A nanobody against an I42 family protein from Klebsiella pneumoniae

A phenylalanine lies on one of the target's strands, with an isoleucine on one side and a valine on the other. Its ring offers a binder a nonpolar surface, and its backbone offers hydrogen bonds. The target is a protease inhibitor I42 family protein from Klebsiella pneumoniae, possibly just one domain of it, and the binder is a nanobody. Every structure and outcome here comes from a predictive model, and none is an assay result.

Target: MSGNIGANPAANETTTVTGEVGKDVKLSLESNPTTGYGWMIKDLPDGLIFVSGGYEQSKDCPKGAVGCGGEEVLHFIGEKKGESTLKLIYGQSFNKSSWQEKEVKVVIK

Starting nanobody: QVKLEESGGGSVQAGGSLRLSCAASGHISSRNGIGWFRQVPGKEREGVARIRLSDGSTWYADSVRDRFTISQDNAKNTVYLQMNSLKLEDTAIYYCTLVAAGGNDLYWRFFVWGQGTQVTVSS

Predicted starting complex, target first:
Amino acid sequence: MSGNIGANPAANETTTVTGEVGKDVKLSLESNPTTGYGWMIKDLPDGLIFVSGGYEQSKDCPKGAVGCGGEEVLHFIGEKKGESTLKLIYGQSFNKSSWQEKEVKVVIK
Amino acid sequence: QVKLEESGGGSVQAGGSLRLSCAASGHISSRNGIGWFRQVPGKEREGVARIRLSDGSTWYADSVRDRFTISQDNAKNTVYLQMNSLKLEDTAIYYCTLVAAGGNDLYWRFFVWGQGTQVTVSS
Repeated sequence: MSGNIGANPAANETTTVTGEVGKDVKLSLESNPTTGYGWMIKDLPDGLIFVSGGYEQSKDCPKGAVGCGGEEVLHFIGEKKGESTLKLIYGQSFNKSSWQEKEVKVVIK
Repeated sequence: QVKLEESGGGSVQAGGSLRLSCAASGHISSRNGIGWFRQVPGKEREGVARIRLSDGSTWYADSVRDRFTISQDNAKNTVYLQMNSLKLEDTAIYYCTLVAAGGNDLYWRFFVWGQGTQVTVSS
């Protein structure tokens, strides 16, 4: 019997991250890739450089455990001061009906 | 906003050639790259090729090495994928994508911008 083991759907709340020109901006997003769900970037605003991304298993996960959730951690660099909107999708890449949009306000000082 | 638009897909017989174009609009840092991935419906995406805009360095999946060539037009934000010696297994929807500045192409699934361009190879 397979249960529905989805991430708690985040309330459709605005997430804001703040950074400084030329410095790393870290965005951590709850993820459980064992369900085939992952984060996708829908819109990358001008002036925001996408540096890297990766899945990091939760530190609370027992060593060697599988199926334990974690975070997708994205790194950006802002090239100029200002506010912009990063648009993301959480879902299964092959199943558009699974896609949930999320917006992140990025403030670069 | 950064947008990437794919074009150039179509139907071709095995052994034939197609050239895909990826036109960029908006500001893209030269430290990033542009690449192509492909997807057969219901299957996971496969990275095909990428090029870093600052230095032109390239990467190719083993399945397409020596048959596909990725290139950029230095005067434009346009990247091309020349596909030669096409095989039936190259049939897929092809998407262009923005590749991270760190060059980690394992994260192809981070970029979704459009409907892609269909490539169909027949015998």

Numbering is sequential along each chain, with no antibody scheme applied. The phenylalanine is the target's Phe50. At the start, the nanobody's CDR3 loop pairs with the backbone of the target's Phe50, Val51 and Ile41, while CDR1 lies against the target's Asp46 and Ile49. Each round makes one or two swaps in the incumbent, the best nanobody so far.

Round 1. With tyrosine in place of Arg109 and isoleucine in place of Phe110, both in CDR3, the nanobody is far less likely to bind, by the model. Arg109 only grazes the target's Trp39 and Met40, but Phe110 rests on the target's Phe50, Gly53, Glu72 and Leu74 and makes a backbone hydrogen bond with Ile41. The variant has no reliable pose. Losing either the ring or the charge could be responsible, and both swaps are dropped.

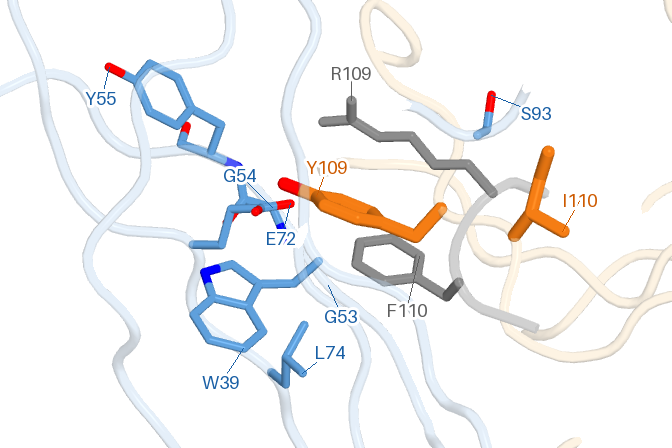
Tyr109 and Ile110 near the target's Trp39, Glu72 and Leu74, with old side chains gray, new ones orange and target residues blue. These views use one predicted model apiece and draw its polar contacts as dashes; the text goes by what most predictions agree on, which may be fewer bonds.

Round 2. Phenylalanine goes in place of both Tyr107 and Arg109 in CDR3, and the design underperforms in silico. Tyr107 lies on the target's Gly53 and Gly54, its hydroxyl bonded to the Gly53 backbone. Phenylalanine keeps the ring but cannot make that bond, and position 109 again loses its charge. The model cannot place the variant with confidence, and the incumbent stands.

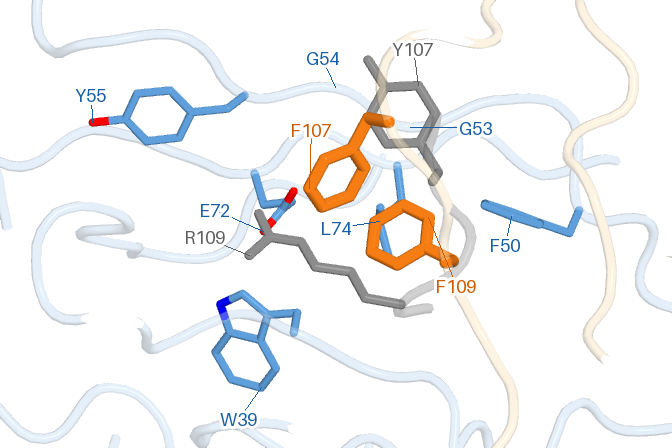
Phe107 and Phe109 with the target's Trp39, Gly53, Gly54 and Glu72.

Round 3. Methionine in place of Arg109, on its own, leaves the nanobody less likely to bind, by the model, and is discarded. No dependable pose emerges, which the arginine's faint contact with the target's Trp39 and Met40 does not explain. Methionine is long and flexible too, but neutral, so the charge may be what matters, perhaps because the target's acidic Glu72 is nearby.

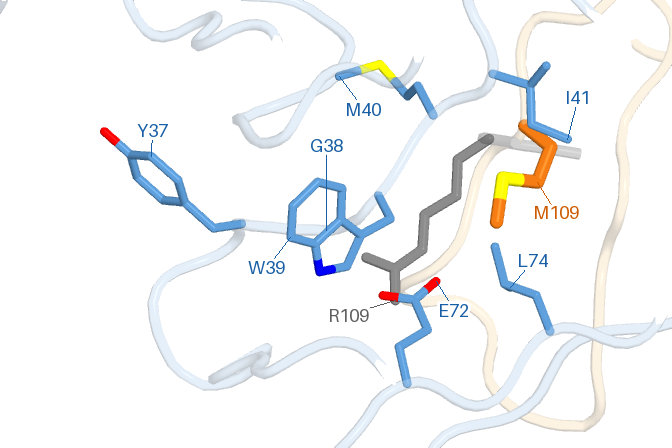
Met109 with the target's Trp39, Met40 and Glu72.

Round 4. Asparagine in place of Ala101, in CDR3, underperforms in silico. The alanine's backbone forms hydrogen bonds with the backbone of the target's Phe50 and Val51, whereas the variant finds no settled position. Such pairing demands a close approach, which a larger, polar side chain may disturb. Alanine stays.

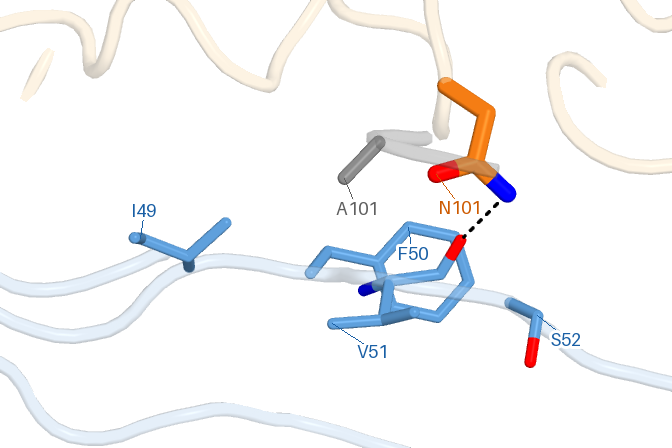
Asn101 beside the target's Ile49, Phe50 and Val51.

Round 5. The CDR1 loop takes leucine in place of Gly26 and the nanobody becomes less likely to bind, by the model. Gly26 just brushes the target's Asp46, and the variant's pose is uncertain. Glycine can adopt backbone angles that other residues resist, so the cost may lie in the shape of the loop. The swap is not kept.

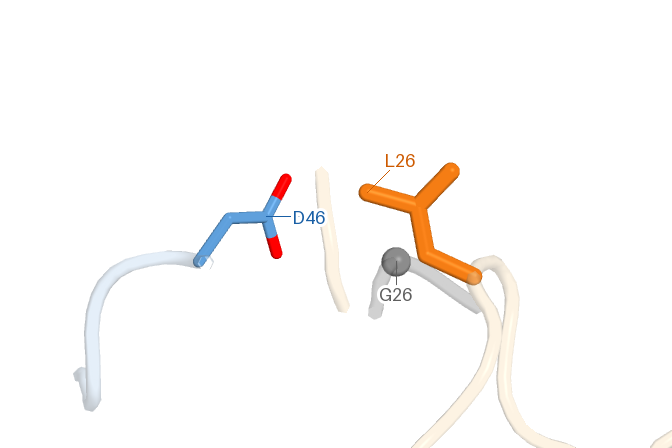
Leu26 near the target's Asp46, with the variant laid onto the earlier pose.

Round 6. Valine in place of Ala100, in CDR3, underperforms in silico and is set aside. The alanine's methyl group sits against the target's Phe50. More nonpolar surface might seem to suit that ring, yet the variant cannot be placed reliably. A branched side chain probably crowds the spot, right beside the backbone pairing of the binder's Ala101.

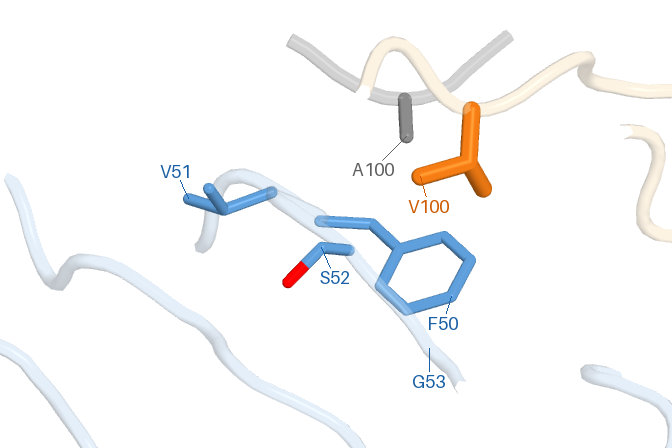
Val100 with the target's Phe50, Val51 and Ser52.

Round 7. With leucine in place of Phe110, the design performs about level with the incumbent in silico. Leucine keeps the backbone bond to the target's Ile41 and the contact with Phe50, but gives up Gly53, Glu72 and Leu74. An aromatic ring is thus dispensable here, and the retained contacts seem to suffice. With nothing gained, phenylalanine remains.

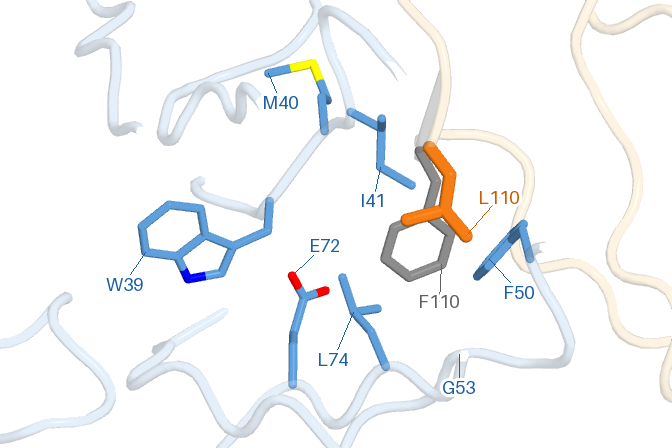
Leu110 among the target's Ile41, Phe50, Glu72 and Leu74.

Round 8. Alanine in place of Arg31 and proline in place of Asn32, both in CDR1, make the nanobody much less likely to bind, by the model. Arg31 leans on the target's Ile49, and the Asn32 side chain hydrogen-bonds to the backbone of the target's Phe50. Alanine has little reach, while proline lacks the amide side chain and constrains the loop. No credible pose results, and both swaps are dropped with their effects unresolved.

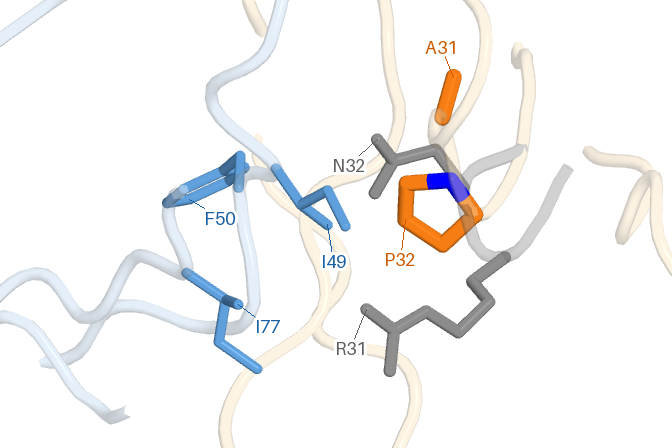
Ala31 and Pro32 near the target's Ile49 and Phe50, with the variant laid onto the earlier pose.

Round 9. Glycine in place of Ala100 and arginine in place of Gly102 give a CDR3 variant that outperforms the incumbent in silico. Position 102 keeps its backbone bond to the target's Val51, and its new side chain lies against Val51 and Ser52. Gly100 only skims the target's Phe50, a ring that the binder's Tyr107 now touches and its Phe110 leaves. Added packing, added room or both may account for the gain. The two swaps enter the incumbent.

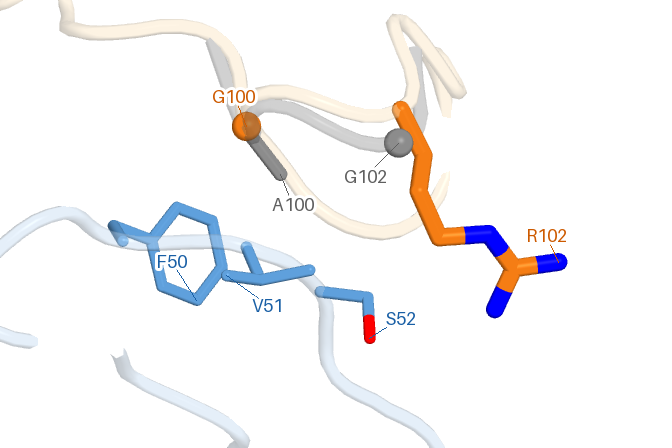
Gly100 and Arg102 along the target's Phe50, Val51 and Ser52.

Round 10. With tyrosine in place of Gly100 and tryptophan in place of Tyr107, the design underperforms badly in silico. Gly100 lies just off the target's Phe50 and Val51, while Tyr107 covers Phe50 and Ser52 through Gly54 and bonds to the Gly53 backbone. The swaps add bulk along the same strand and remove the bonding hydroxyl of Tyr107. Crowding is a plausible reason for the lack of a trustworthy pose, and neither is kept.

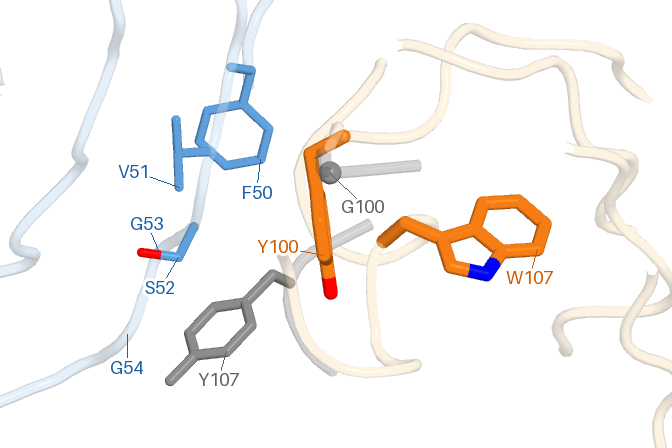
Tyr100 and Trp107 by the target's strand from Phe50 to Gly54.

Round 11. Aspartate in place of Ser29, in CDR1, is less likely to bind, by the model. Like the serine it touches the target's Ile49, but it brings a negative charge close to the target's Glu79. The binder's His27 and Phe110 lose their backbone bonds to the target's Asp46 and Ile41 respectively, and the binder's Arg109 replaces Tyr107 against Phe50. Repulsion may be shifting the whole nanobody. Serine is retained.

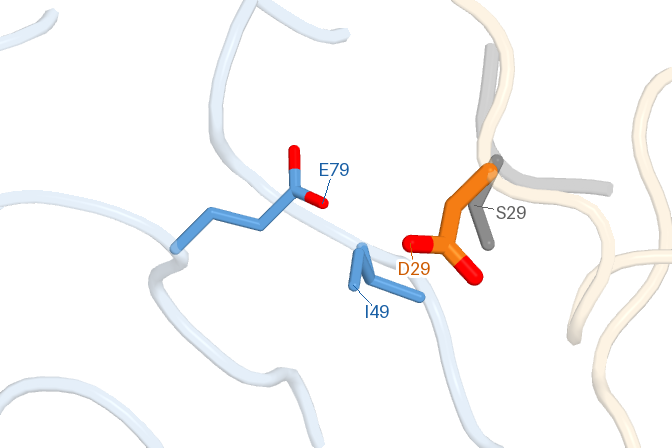
Asp29 with the target's Ile49 and Glu79.

Round 12. Histidine in place of Gly26 and arginine in place of Asn32, both in CDR1, underperform by a wide margin in silico. The model finds no convincing arrangement. The glycine near the target's Asp46 again acquires a side chain, and arginine is probably too long to reproduce the asparagine's bond to the target's Phe50 backbone. Either could hurt, and the incumbent is unchanged.

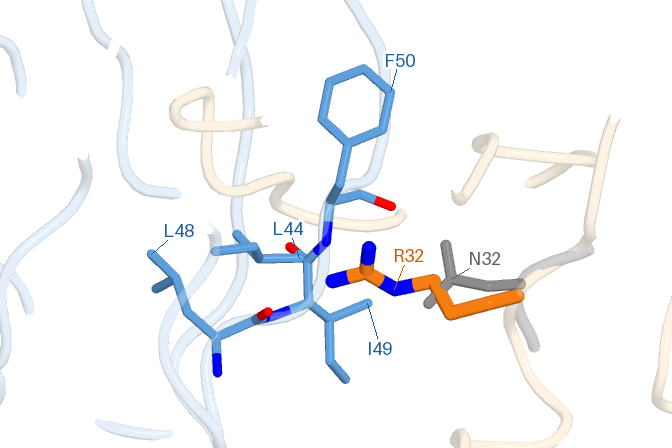
Arg32 near the target's Leu44, Ile49 and Phe50, with the variant laid onto the earlier pose.

Round 13. Asparagine in place of Gly100, together with phenylalanine in place of Tyr107, makes binding far less likely, by the model. One swap enlarges the residue beside the target's Phe50, and the other removes the hydroxyl that bonds to the target's Gly53. With no firm pose to inspect, crowding and the lost bond both remain possible causes. The pair is rejected.

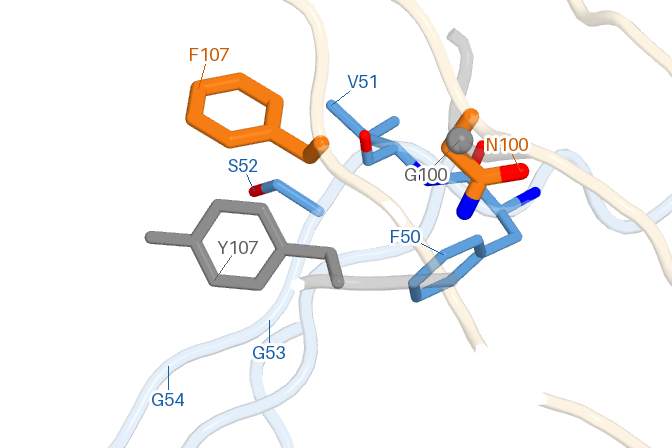
Asn100 and Phe107 by the target's Phe50 and Gly53, with the variant laid onto the earlier pose.

Round 14. Glutamate in place of Arg31 in CDR1 and tryptophan in place of Phe110 in CDR3 make the nanobody more likely to bind, by the model. The contacts do not show why. Arg31 grazes the target's Ile49, and Glu31 has no steady partner. Phe110 at this stage rests on the target's Trp39 and Glu72 and bonds to the Ile41 backbone, whereas Trp110 only brushes Met40 and Ile41. The binder's Tyr107 also leaves the target's Phe50. Both swaps are carried forward, and neither can claim the gain alone.

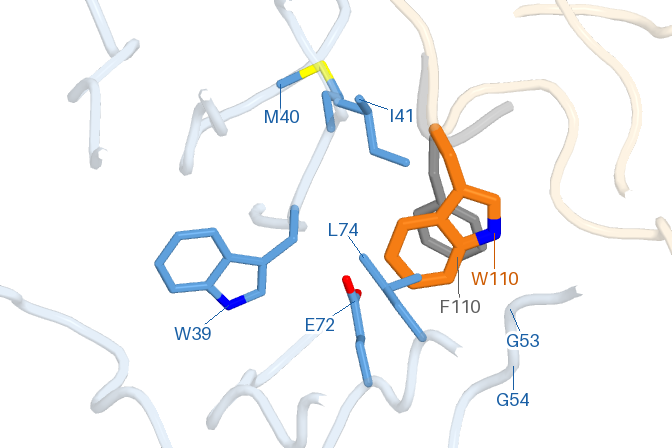
Trp110 among the target's Trp39, Met40, Ile41 and Glu72.

Round 15. Serine in place of Ala101 underperforms in silico and is not adopted. The backbone bonds to the target's Phe50 and Val51 survive, and the binder's Trp113 even gains a bond to the target's Lys42 backbone, so the contacts leave the decline unexplained. Taken with the asparagine of round 4, it suggests that a polar side chain suits this position poorly.

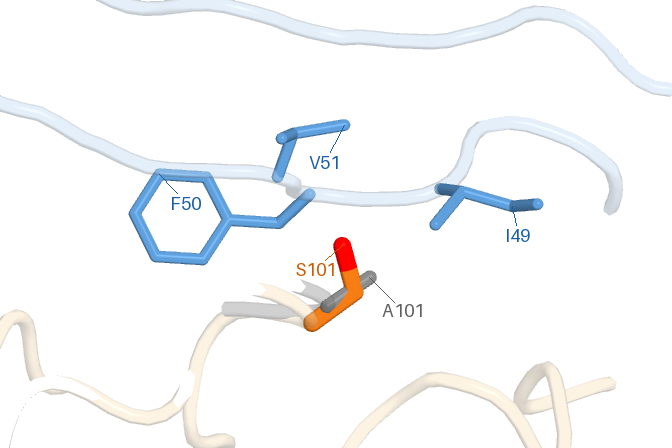
Ser101 beside the target's Ile49, Phe50 and Val51.

Round 16. With valine in place of Leu98 and histidine in place of Phe111, both in CDR3, the nanobody is much less likely to bind, by the model. Leu98 lightly touches the target's Leu44 and Phe50, and Phe111 nestles against Ile41, Leu44 and Phe50. A shorter chain and a more polar ring presumably cover this hydrophobic patch less well, though their shares are unknown. The pose becomes uncertain, and both swaps are dropped.

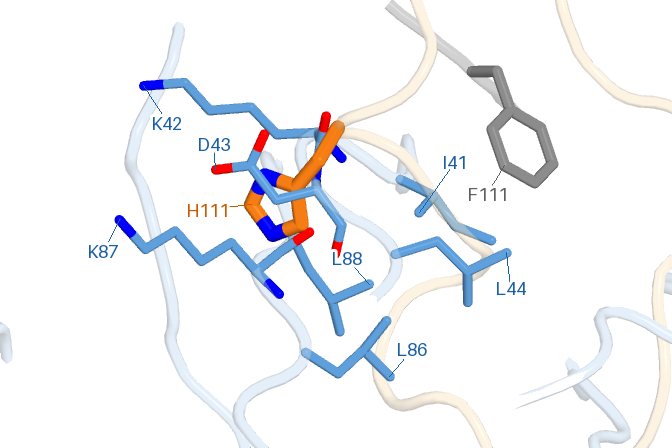
His111 near the target's Ile41 and Leu44, with the variant laid onto the earlier pose.

Round 17. Glutamate in place of Leu106, in CDR3, outperforms the incumbent in silico and is kept. Neither residue has steady contact with the target, so the effect is presumably indirect, perhaps because a charged side chain suits a solvent-facing position and lets the loop settle differently. The binder's Trp110 now rests on the target's Phe50, and its Trp113 on the target's Ser93. Meanwhile the binder's Tyr107 stops packing on Gly53 and Gly54, and its Phe111 leaves Phe50.

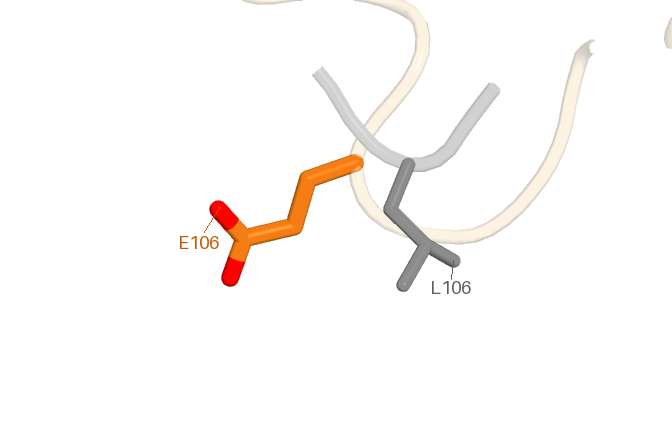
Glu106, with no target residue close enough to be drawn.

Round 18. Isoleucine in place of Gly100 and methionine in place of Trp110 underperform heavily in silico. Trp110 by now spans the target's Phe50, Gly53, Gly54, Glu72 and Leu74 and bonds to the Ile41 backbone. Methionine offers less surface, and isoleucine brings branched bulk next to the target's Phe50, as valine does in round 6. The variant has no dependable pose, and neither swap is retained.

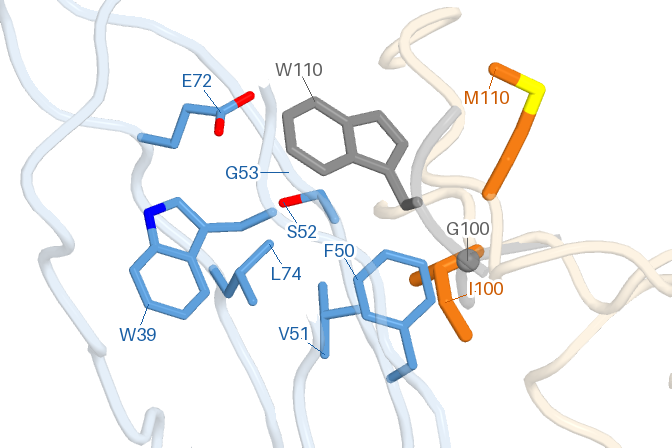
Ile100 and Met110 near the target's Phe50, Glu72 and Leu74, with the variant laid onto the earlier pose.

The best design is the incumbent from round 17, which carries Glu31, Gly100, Arg102, Glu106 and Trp110. By the model it is far more likely to bind than the starting nanobody, although its predicted interface is only moderately confident.

Final nanobody: QVKLEESGGGSVQAGGSLRLSCAASGHISSENGIGWFRQVPGKEREGVARIRLSDGSTWYADSVRDRFTISQDNAKNTVYLQMNSLKLEDTAIYYCTLVGARGNDEYWRWFVWGQGTQVTVSS

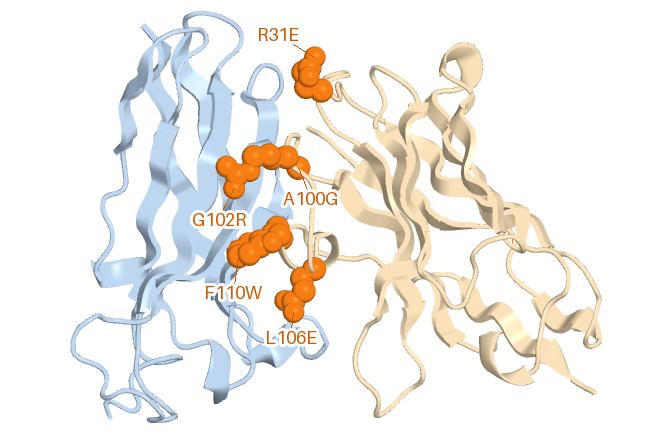
The final complex, with the target pale blue, the nanobody pale orange and side chains that differ from the start as orange spheres.

The predictions favor a binder that pairs with the target's backbone in two places: positions 101 and 102 with Phe50 and Val51, and positions 110 and 112 with Ile41. Beside the first pairing they favor glycine or alanine at 100 and alanine at 101. Arginine at 102, which lies along the target's Val51, helps only as far as is known in company with Gly100.

Around the second pairing they favor hydrophobic side chains. The binder's Trp110 covers the target's Phe50 and Leu74, though leucine matches phenylalanine at that position. Phe111 meets the target's Ile41, and Val112 reaches the target's Met40, Ile89 and Trp99. Among polar residues, the predictions favor keeping Arg109, which ends in a salt bridge with the target's Glu72, and probably Asn32, which bonds to the Phe50 backbone. Away from the contact surface, they prefer glutamate to leucine at 106.

They disfavor anything larger than alanine at 100, polar side chains at 101, neutral replacements at 109, a side chain at 26, and a negative charge at 29 near the target's Glu79. Changes at 32, 98, 107 and 111 fare poorly too, but only in paired swaps, so the case against each is less certain.